# Designing a nanobody against an anti-sigma factor antagonist

The target was an anti-sigma factor antagonist from the bacterial family Streptosporangiaceae, possibly a single domain of the full protein. Its binding site was a largely helical face bordered by loops, and the binder was a nanobody of 116 residues. Every structure and binding outcome here is a computed prediction, with no experimental affinity data behind it.

Target sequence: MFQADLTINDGIVVIQLSGDLDASSAPSFHEILQQAAGHSPERLCLAMHNLKYISSAGVRGLVFARQKMGDDVEVIVEGANESVAETIRLTGMEHALTIRSSFSG

Starting nanobody: EVQLVESGGGLVQAGGSLRLFCAASGFISSDFLTAWLRQAPGKRREWVALILFEGYMKYADSVKDRFTISRDNAKNTVSLQMNSLKPEDTAIYFCARLDPHGGNLWGQGTQVTVSS

Co-folded model of the target and the binder:
């Protein structure tokens, strides 16, 4: 089941993502991104540690996030698994976002 | 089983133009996106361009203002117009299509060779 949880701390908005980010969950992602933008953060972190999958609908959400936050806001992807990270790279989103690897030992 | 086929590659002089096409052998959801990538000999595969169903388009800095991605929804094809070609554009070009409901489809690639 897709879940997105928003937390705010000192100019940083963190959205914890879990499950599958696809056509069925994209509207929920869009809604929470609008909520995040309303806080006018300096940085937006998309924590993907528990995100299993991202489809083209999810990539569309990342494009929206980049556009909605504007050039002044750093948009960070943290903890994406290999499959999710590959999709982000194949679609060129790594050039619009700051990508952090998942935990390593 | 749906297959992607790239076409339009070939040999061209520096400064010339080519148009690549990405077509599907069967039905693909209309809500997909298409990415073009390329791989030169001995190099890692690199992203070239993206088009979303809604028409959002993005290009790698190295090809911006020289390449134009477009789609024909009626024919379920995407094309890449490549102008002002340079020897460093020489590569195998691949299209990838990502279905919002499922997995990724890859083509076999089409060779583009730009001679000086």

Residues are numbered sequentially along each chain, not by an antibody scheme. In the starting model, the nanobody's CDR2 lay against the target's Arg60, Val63 and Gln67. CDR1 and the framework covered parts of a surface running from Ser56 and Val59 to Leu90 and Thr91, while CDR3 reached Ala23, Tyr53 and Ser55. Each round mutated the incumbent, meaning the best design up to that point, and was judged against it.

## Round 1: positions 54 and 58

Asparagine in place of Glu54, together with aspartate in place of Lys58, left the binder's predicted hold on the target far looser than the incumbent's. In CDR2, Glu54 had formed a salt bridge with the target's Arg60, while Lys58 only grazed the target's Gly92 and Ala96. The variant had no reliable pose. Losing the charge pair was a plausible cause, but the two mutations could not be separated, and both were dropped.

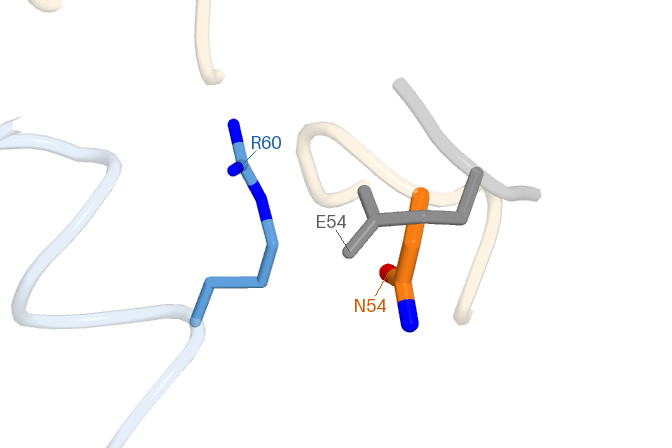
Asparagine in place of Glu54 near the target's Arg60, with the old side chain in gray, the new one in orange and target residues in blue. The close-ups each come from a single predicted structure, whose polar contacts are dashed; the discussion ignores those that don't recur across predictions.

## Round 2: position 56

The variant with valine in place of Tyr56 was set against the incumbent, and its predicted binding was inferior. This CDR2 tyrosine had rested on the target's Val63 and Gln67, and without it the complex could not be modelled with confidence. Valine is hydrophobic but short, and probably could not span the surface the ring had covered.

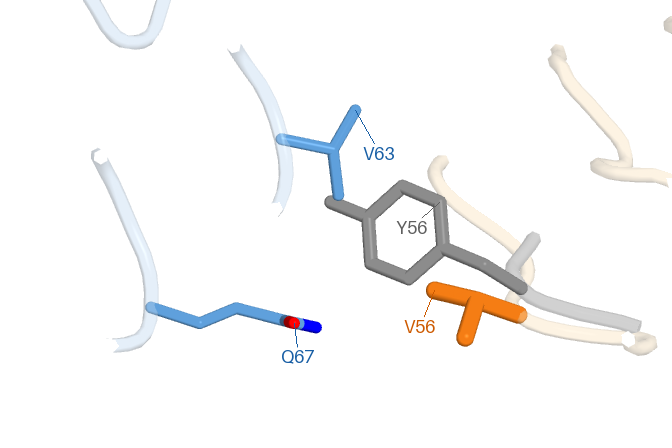
Valine in place of Tyr56, with the target's Val63 and Gln67.

## Round 3: position 103

With arginine in place of Gly103, the predicted affinity held about steady. The CDR3 glycine had only brushed the target's Tyr53, and the arginine found no lasting partner. The pose shifted, and CDR3 traded backbone hydrogen bonds to the target's Ala23, Ser55 and Ser56 for new ones to Tyr53, while the binder's Asn104 settled on the target's Leu90. Gains and losses appeared to cancel, and the incumbent stayed.

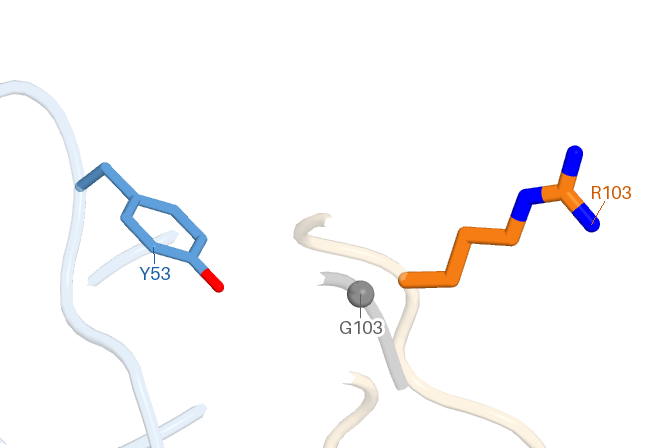
Arginine in place of Gly103, with the target's Tyr53.

## Round 4: position 56

The variant with arginine in place of Tyr56 had, by prediction, a much lower affinity than the incumbent. No credible pose remained to replace the tyrosine's contacts with the target's Val63 and Gln67. Arginine has the reach that valine lacks, so length alone was apparently not enough. The ring seemed to matter, and a positive charge near the target's Arg60 may have added a penalty.

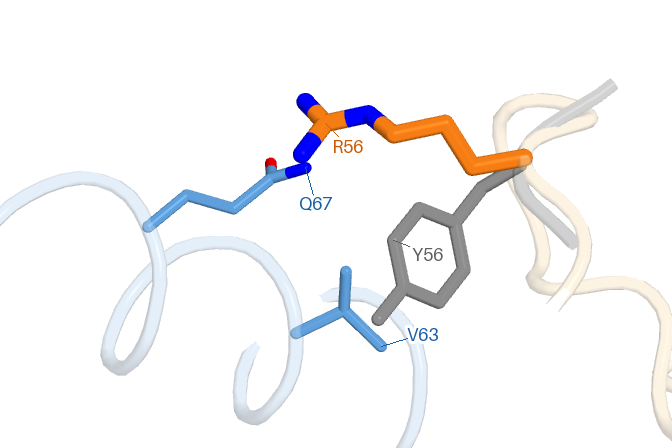
Arginine in place of Tyr56, with the target's Val63 and Gln67.

## Round 5: positions 50 and 56

Phenylalanine in place of Leu50, combined with lysine in place of Tyr56, was predicted to make the binder far inferior to the incumbent. Leu50, in CDR2, had sat against the target's Thr91, and the variant gave no dependable model of either position. Replacing the tyrosine with another cation could have accounted for the loss, so the round said little about phenylalanine itself.

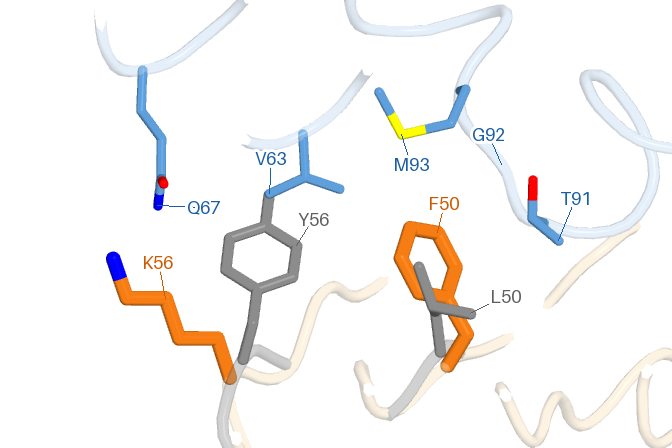
Phenylalanine in place of Leu50 and lysine in place of Tyr56, with the target's Val63, Gln67, Thr91, Gly92 and Met93.

## Round 6: position 54

Glutamine in place of Glu54 loosened the binder's predicted hold on the target. The pose became uncertain. Glutamine keeps nearly the shape of glutamate but lacks its charge, making this a cleaner test than round 1. It suggested that the salt bridge to the target's Arg60 mattered beyond the simple contact between the side chains.

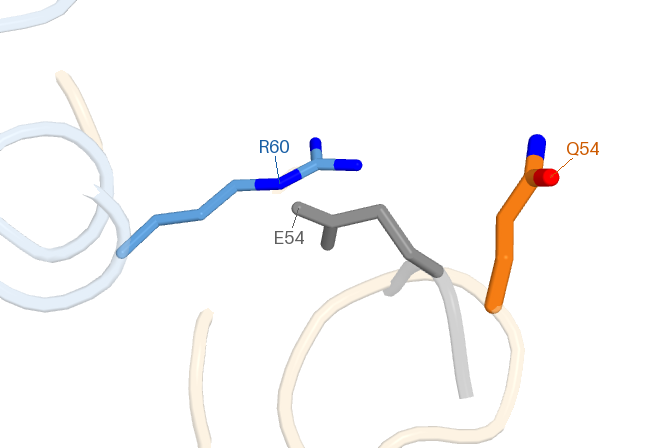
Glutamine in place of Glu54, with the target's Arg60.

## Round 7: position 52

Set against the incumbent, the variant with asparagine in place of Leu52 was far inferior in computed binding. The CDR2 leucine had nestled against the target's Val63 and Arg60, whose long aliphatic stem offers a nonpolar surface. The variant could not be placed reliably. An amide is costly to bury without hydrogen-bond partners and was probably a poor match here.

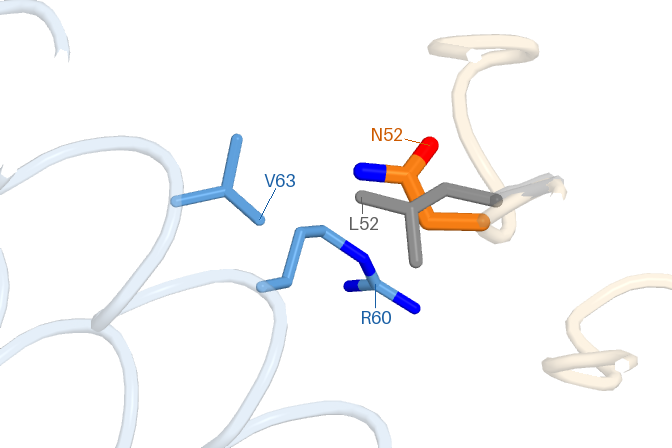
Asparagine in place of Leu52, with the target's Arg60 and Val63.

## Round 8: position 31

With tyrosine in place of Asp31, the predicted affinity fell sharply. This CDR1 aspartate had made only glancing contact with the target's Ser56, and the variant had no trustworthy pose, so the contacts did not explain the size of the loss. The starting design was still the incumbent.

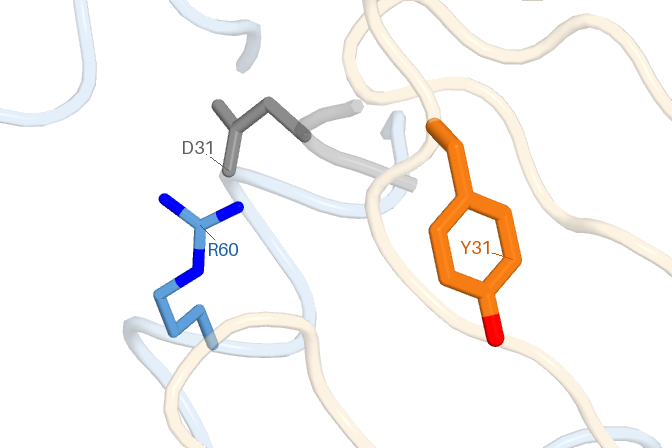
Tyrosine in place of Asp31, with the target's Arg60.

## Round 9: position 98

The variant with glutamine in place of Leu98 had a higher predicted affinity than the incumbent. The CDR3 leucine had bonded to the target's Ser56 through its backbone, whereas the glutamine side chain hydrogen-bonded to the target's Thr87 and the backbone of Ile54. An amide can both donate and accept hydrogen bonds, which probably suited this polar spot.

The pose also shifted. The binder's Ala35 met the target's Leu90, its Leu52 met Val59, and its Phe53 backbone bonded to Ser56. In exchange, the binder's Trp47 left the target's His95, and Pro100 lost its bonds to Ala23 and Ser55. Gln98 was carried forward.

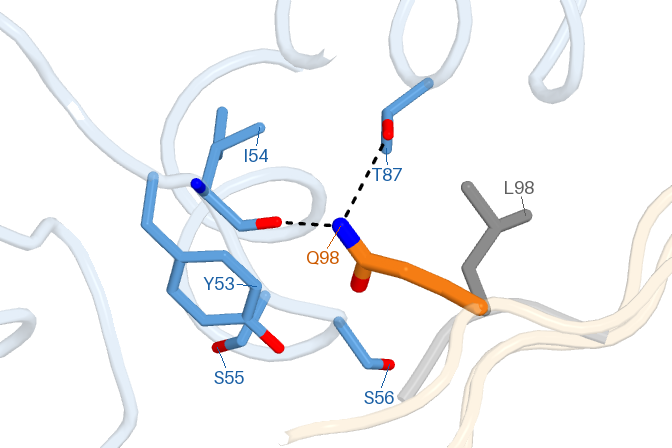
Glutamine in place of Leu98, with the target's Tyr53, Ile54, Ser55, Ser56 and Thr87.

## Round 10: position 52

Glycine in place of Leu52 made the binder, in the prediction, far inferior to the new incumbent. The leucine had been lying on the target's Val59 and Arg60, and no convincing pose survived its removal. Glycine presumably left that surface uncovered and may also have made CDR2 more flexible.

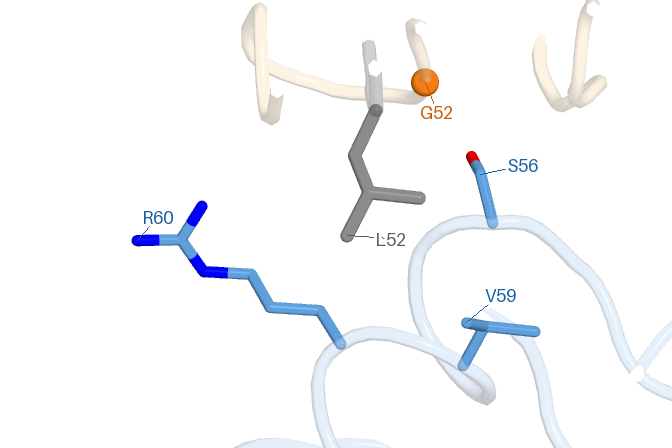
Glycine in place of Leu52, with the target's Ser56, Val59 and Arg60.

## Round 11: position 52

Alanine in place of Leu52 left the modelled hold on the target far looser. The methyl group just skimmed the target's Ser56 and did not replace the contacts with Val59 and Arg60. Since alanine restrains the backbone more than glycine does, flexibility was unlikely to be the whole story. With asparagine, these results pointed to a need for nonpolar bulk.

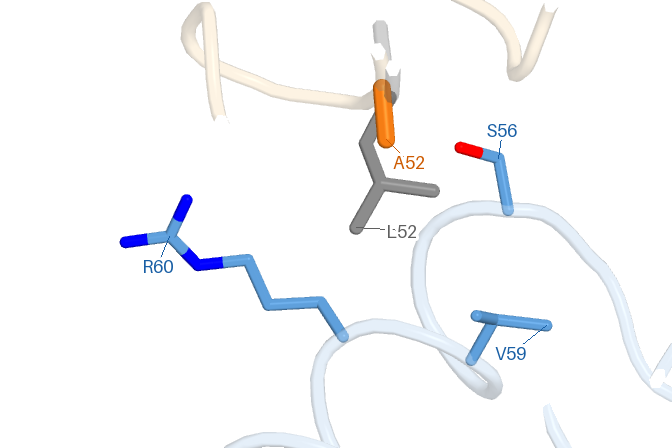
Alanine in place of Leu52, with the target's Ser56, Val59 and Arg60.

## Round 12: positions 54 and 58

A variant with aspartate in place of Glu54 and arginine in place of Lys58 was compared with the incumbent, and its predicted binding was superior. The shorter acid kept the salt bridge to the target's Arg60. Where the lysine had only skirted the target's Thr91, Gly92 and Met93, the arginine hydrogen-bonded to the Gly92 backbone and lay against Met93, as suits a guanidinium group on a long stem.

The binder's Phe53 also gained contact with the target's Ala57 and Arg60, and its Gln98 with Ser55. Neither mutation could be credited alone, and both were kept.

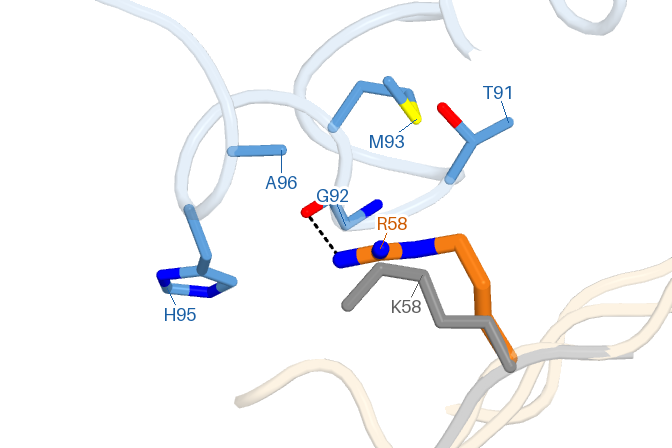
Arginine in place of Lys58, with the target's Thr91, Gly92, Met93, His95 and Ala96.

## Round 13: position 102

With serine in place of Gly102, the predicted affinity rose. The CDR3 glycine had been at the fringe of the target's Tyr53, and the serine made no persistent contact at all. Nearby, the binder's Gln98 and Pro100 engaged that tyrosine, while Gln98 let go of the target's Ser55 and Ser56, and Asn104 of Leu90. These exchanges did not clearly explain the gain, though serine may have steadied the loop. Ser102 joined the incumbent.

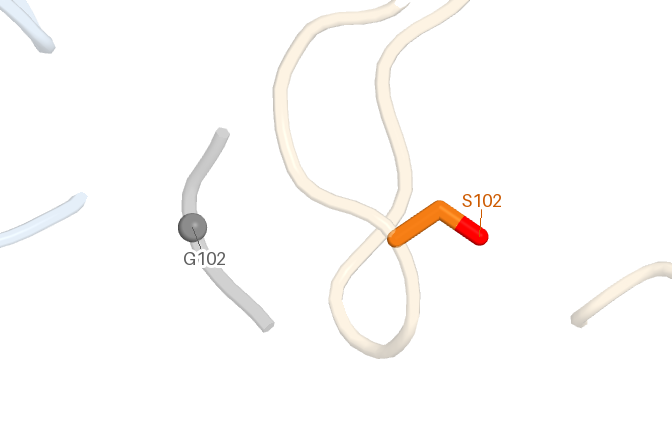
Serine in place of Gly102, with no target residue close enough to be drawn.

## Round 14: positions 30 and 100

The variant with glycine in place of Ser30 and arginine in place of Pro100 had a higher computed affinity than the incumbent. Position 30, in CDR1, had no stable contact with the target before or after. In CDR3, the proline had simply leaned on the target's Tyr53. The arginine kept that contact, added a backbone hydrogen bond to it, and formed salt bridges with the target's Asp20 and Asp22. Pairing a cation with this acidic loop was an attractive explanation, although no variant isolated it. Both mutations were carried forward.

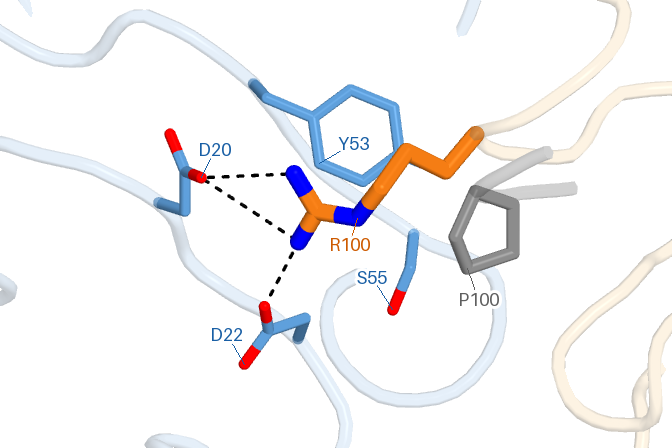
Arginine in place of Pro100, with the target's Asp20, Asp22, Tyr53 and Ser55.

## Round 15: position 99

Asparagine in place of Asp99 was expected to make the binder inferior to the incumbent. Either residue at this CDR3 position only brushed the target's Tyr53. The binder's Phe53 lost contact with the target's Arg60, while its Trp47 bonded to the Leu90 backbone and its Gln98 rested on Thr87. The contacts offered no clear cause, and Asp99 stayed.

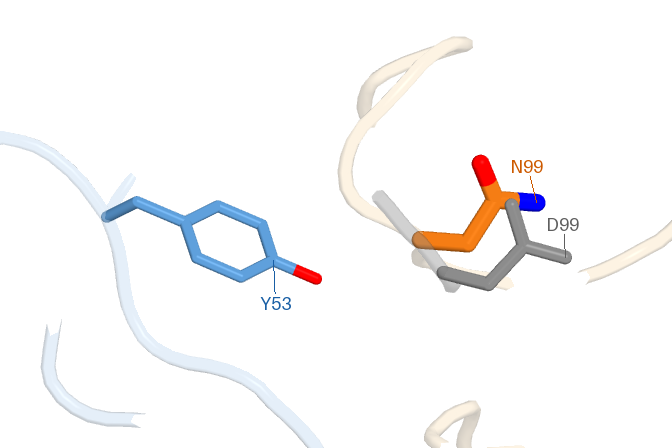
Asparagine in place of Asp99, with the target's Tyr53.

## Round 16: position 54

Phenylalanine in place of Asp54 left the predicted grip far looser than the incumbent's. The salt bridge to the target's Arg60 vanished, and the ring hardly reached Ala57. In CDR1, Asp31 and Phe32 lost hydrogen bonds to the target's Ser56, and Leu33 moved from the target's Thr91 to Val59. New contacts from the binder's Trp47 and Gln98 evidently did not compensate. As with asparagine and glutamine, the result fitted a need for negative charge here.

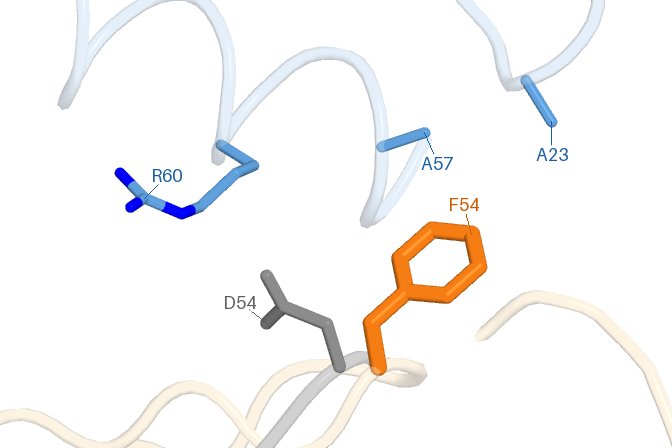
Phenylalanine in place of Asp54, with the target's Ala23, Ala57 and Arg60.

## Round 17: position 31

The variant with leucine in place of Asp31 was set against the incumbent, and its modelled binding was inferior. By now the aspartate was hydrogen-bonding to the target's Ser55 and to the backbone of Ala23, Ser56 and Ala57. Leucine held no contact, and the binder's Arg100 lost its backbone bond to the target's Tyr53, although Asn104 regained Leu90. A small carboxylate suits the exposed backbone amides at the start of a helix, a role that neither leucine nor the earlier tyrosine seemed able to fill.

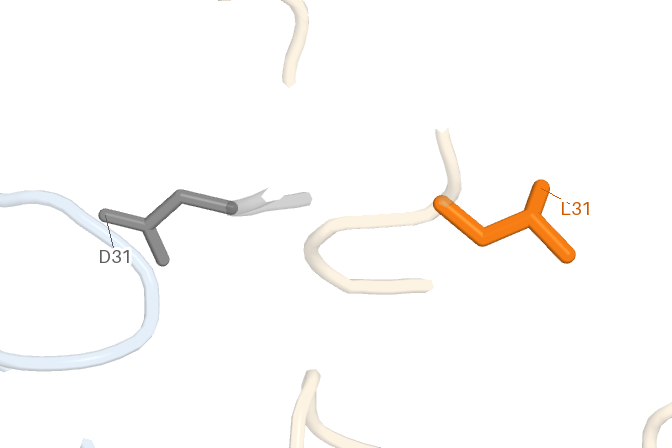
Leucine in place of Asp31, with no target residue close enough to be drawn.

## The final design

The best design was the one from round 14, carrying Gly30, Asp54, Arg58, Gln98, Arg100 and Ser102. It was predicted to bind far better than the starting nanobody, and its interface was modelled with confidence.

Final sequence: EVQLVESGGGLVQAGGSLRLFCAASGFISGDFLTAWLRQAPGKRREWVALILFDGYMRYADSVKDRFTISRDNAKNTVSLQMNSLKPEDTAIYFCARQDRHSGNLWGQGTQVTVSS

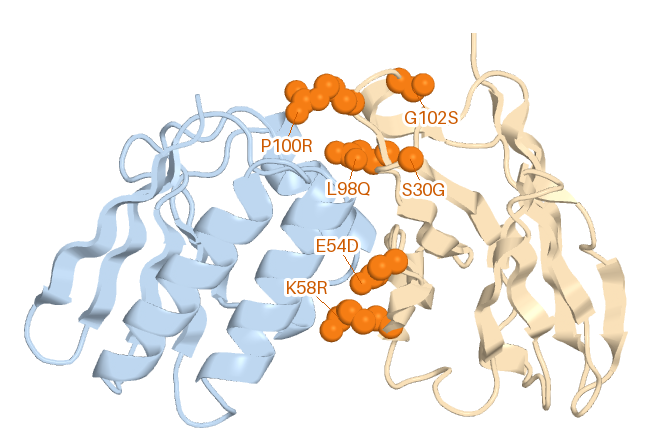
The whole final complex, with the target in pale blue, the binder in pale orange and the side chains that differ from the start as orange spheres.

## What this target wants from a binder

The predictions favored surrounding the target's Arg60 with CDR2 side chains: an acid at binder position 54 for its charge, leucine at 52 against its stem and Val59, and tyrosine at 56 reaching across to Val63. They also favored hydrogen-bonding groups around the target's Ile54 to Ala57, supplied by the binder's Asp31 and by Gln98, which bridged to Thr87.

At the edges, the preferred designs had arginine at binder position 100 facing the target's Asp20, Asp22 and Tyr53, and arginine at 58 beside Gly92 and Met93, though each arrived with a second mutation. The binder's Leu33, Ala35, Trp47, Leu50, Ala96 and Trp106 covered the target's Leu90 and Thr91 with nonpolar groups, but none was tested alone.

The predictions argued against neutral residues at binder position 54, small or polar ones at 52, short or positively charged ones at 56, and bulky hydrophobic ones at 31. They also preferred serine to glycine at 102 and aspartate to asparagine at 99, so CDR3 residues with little or no target contact deserve attention too.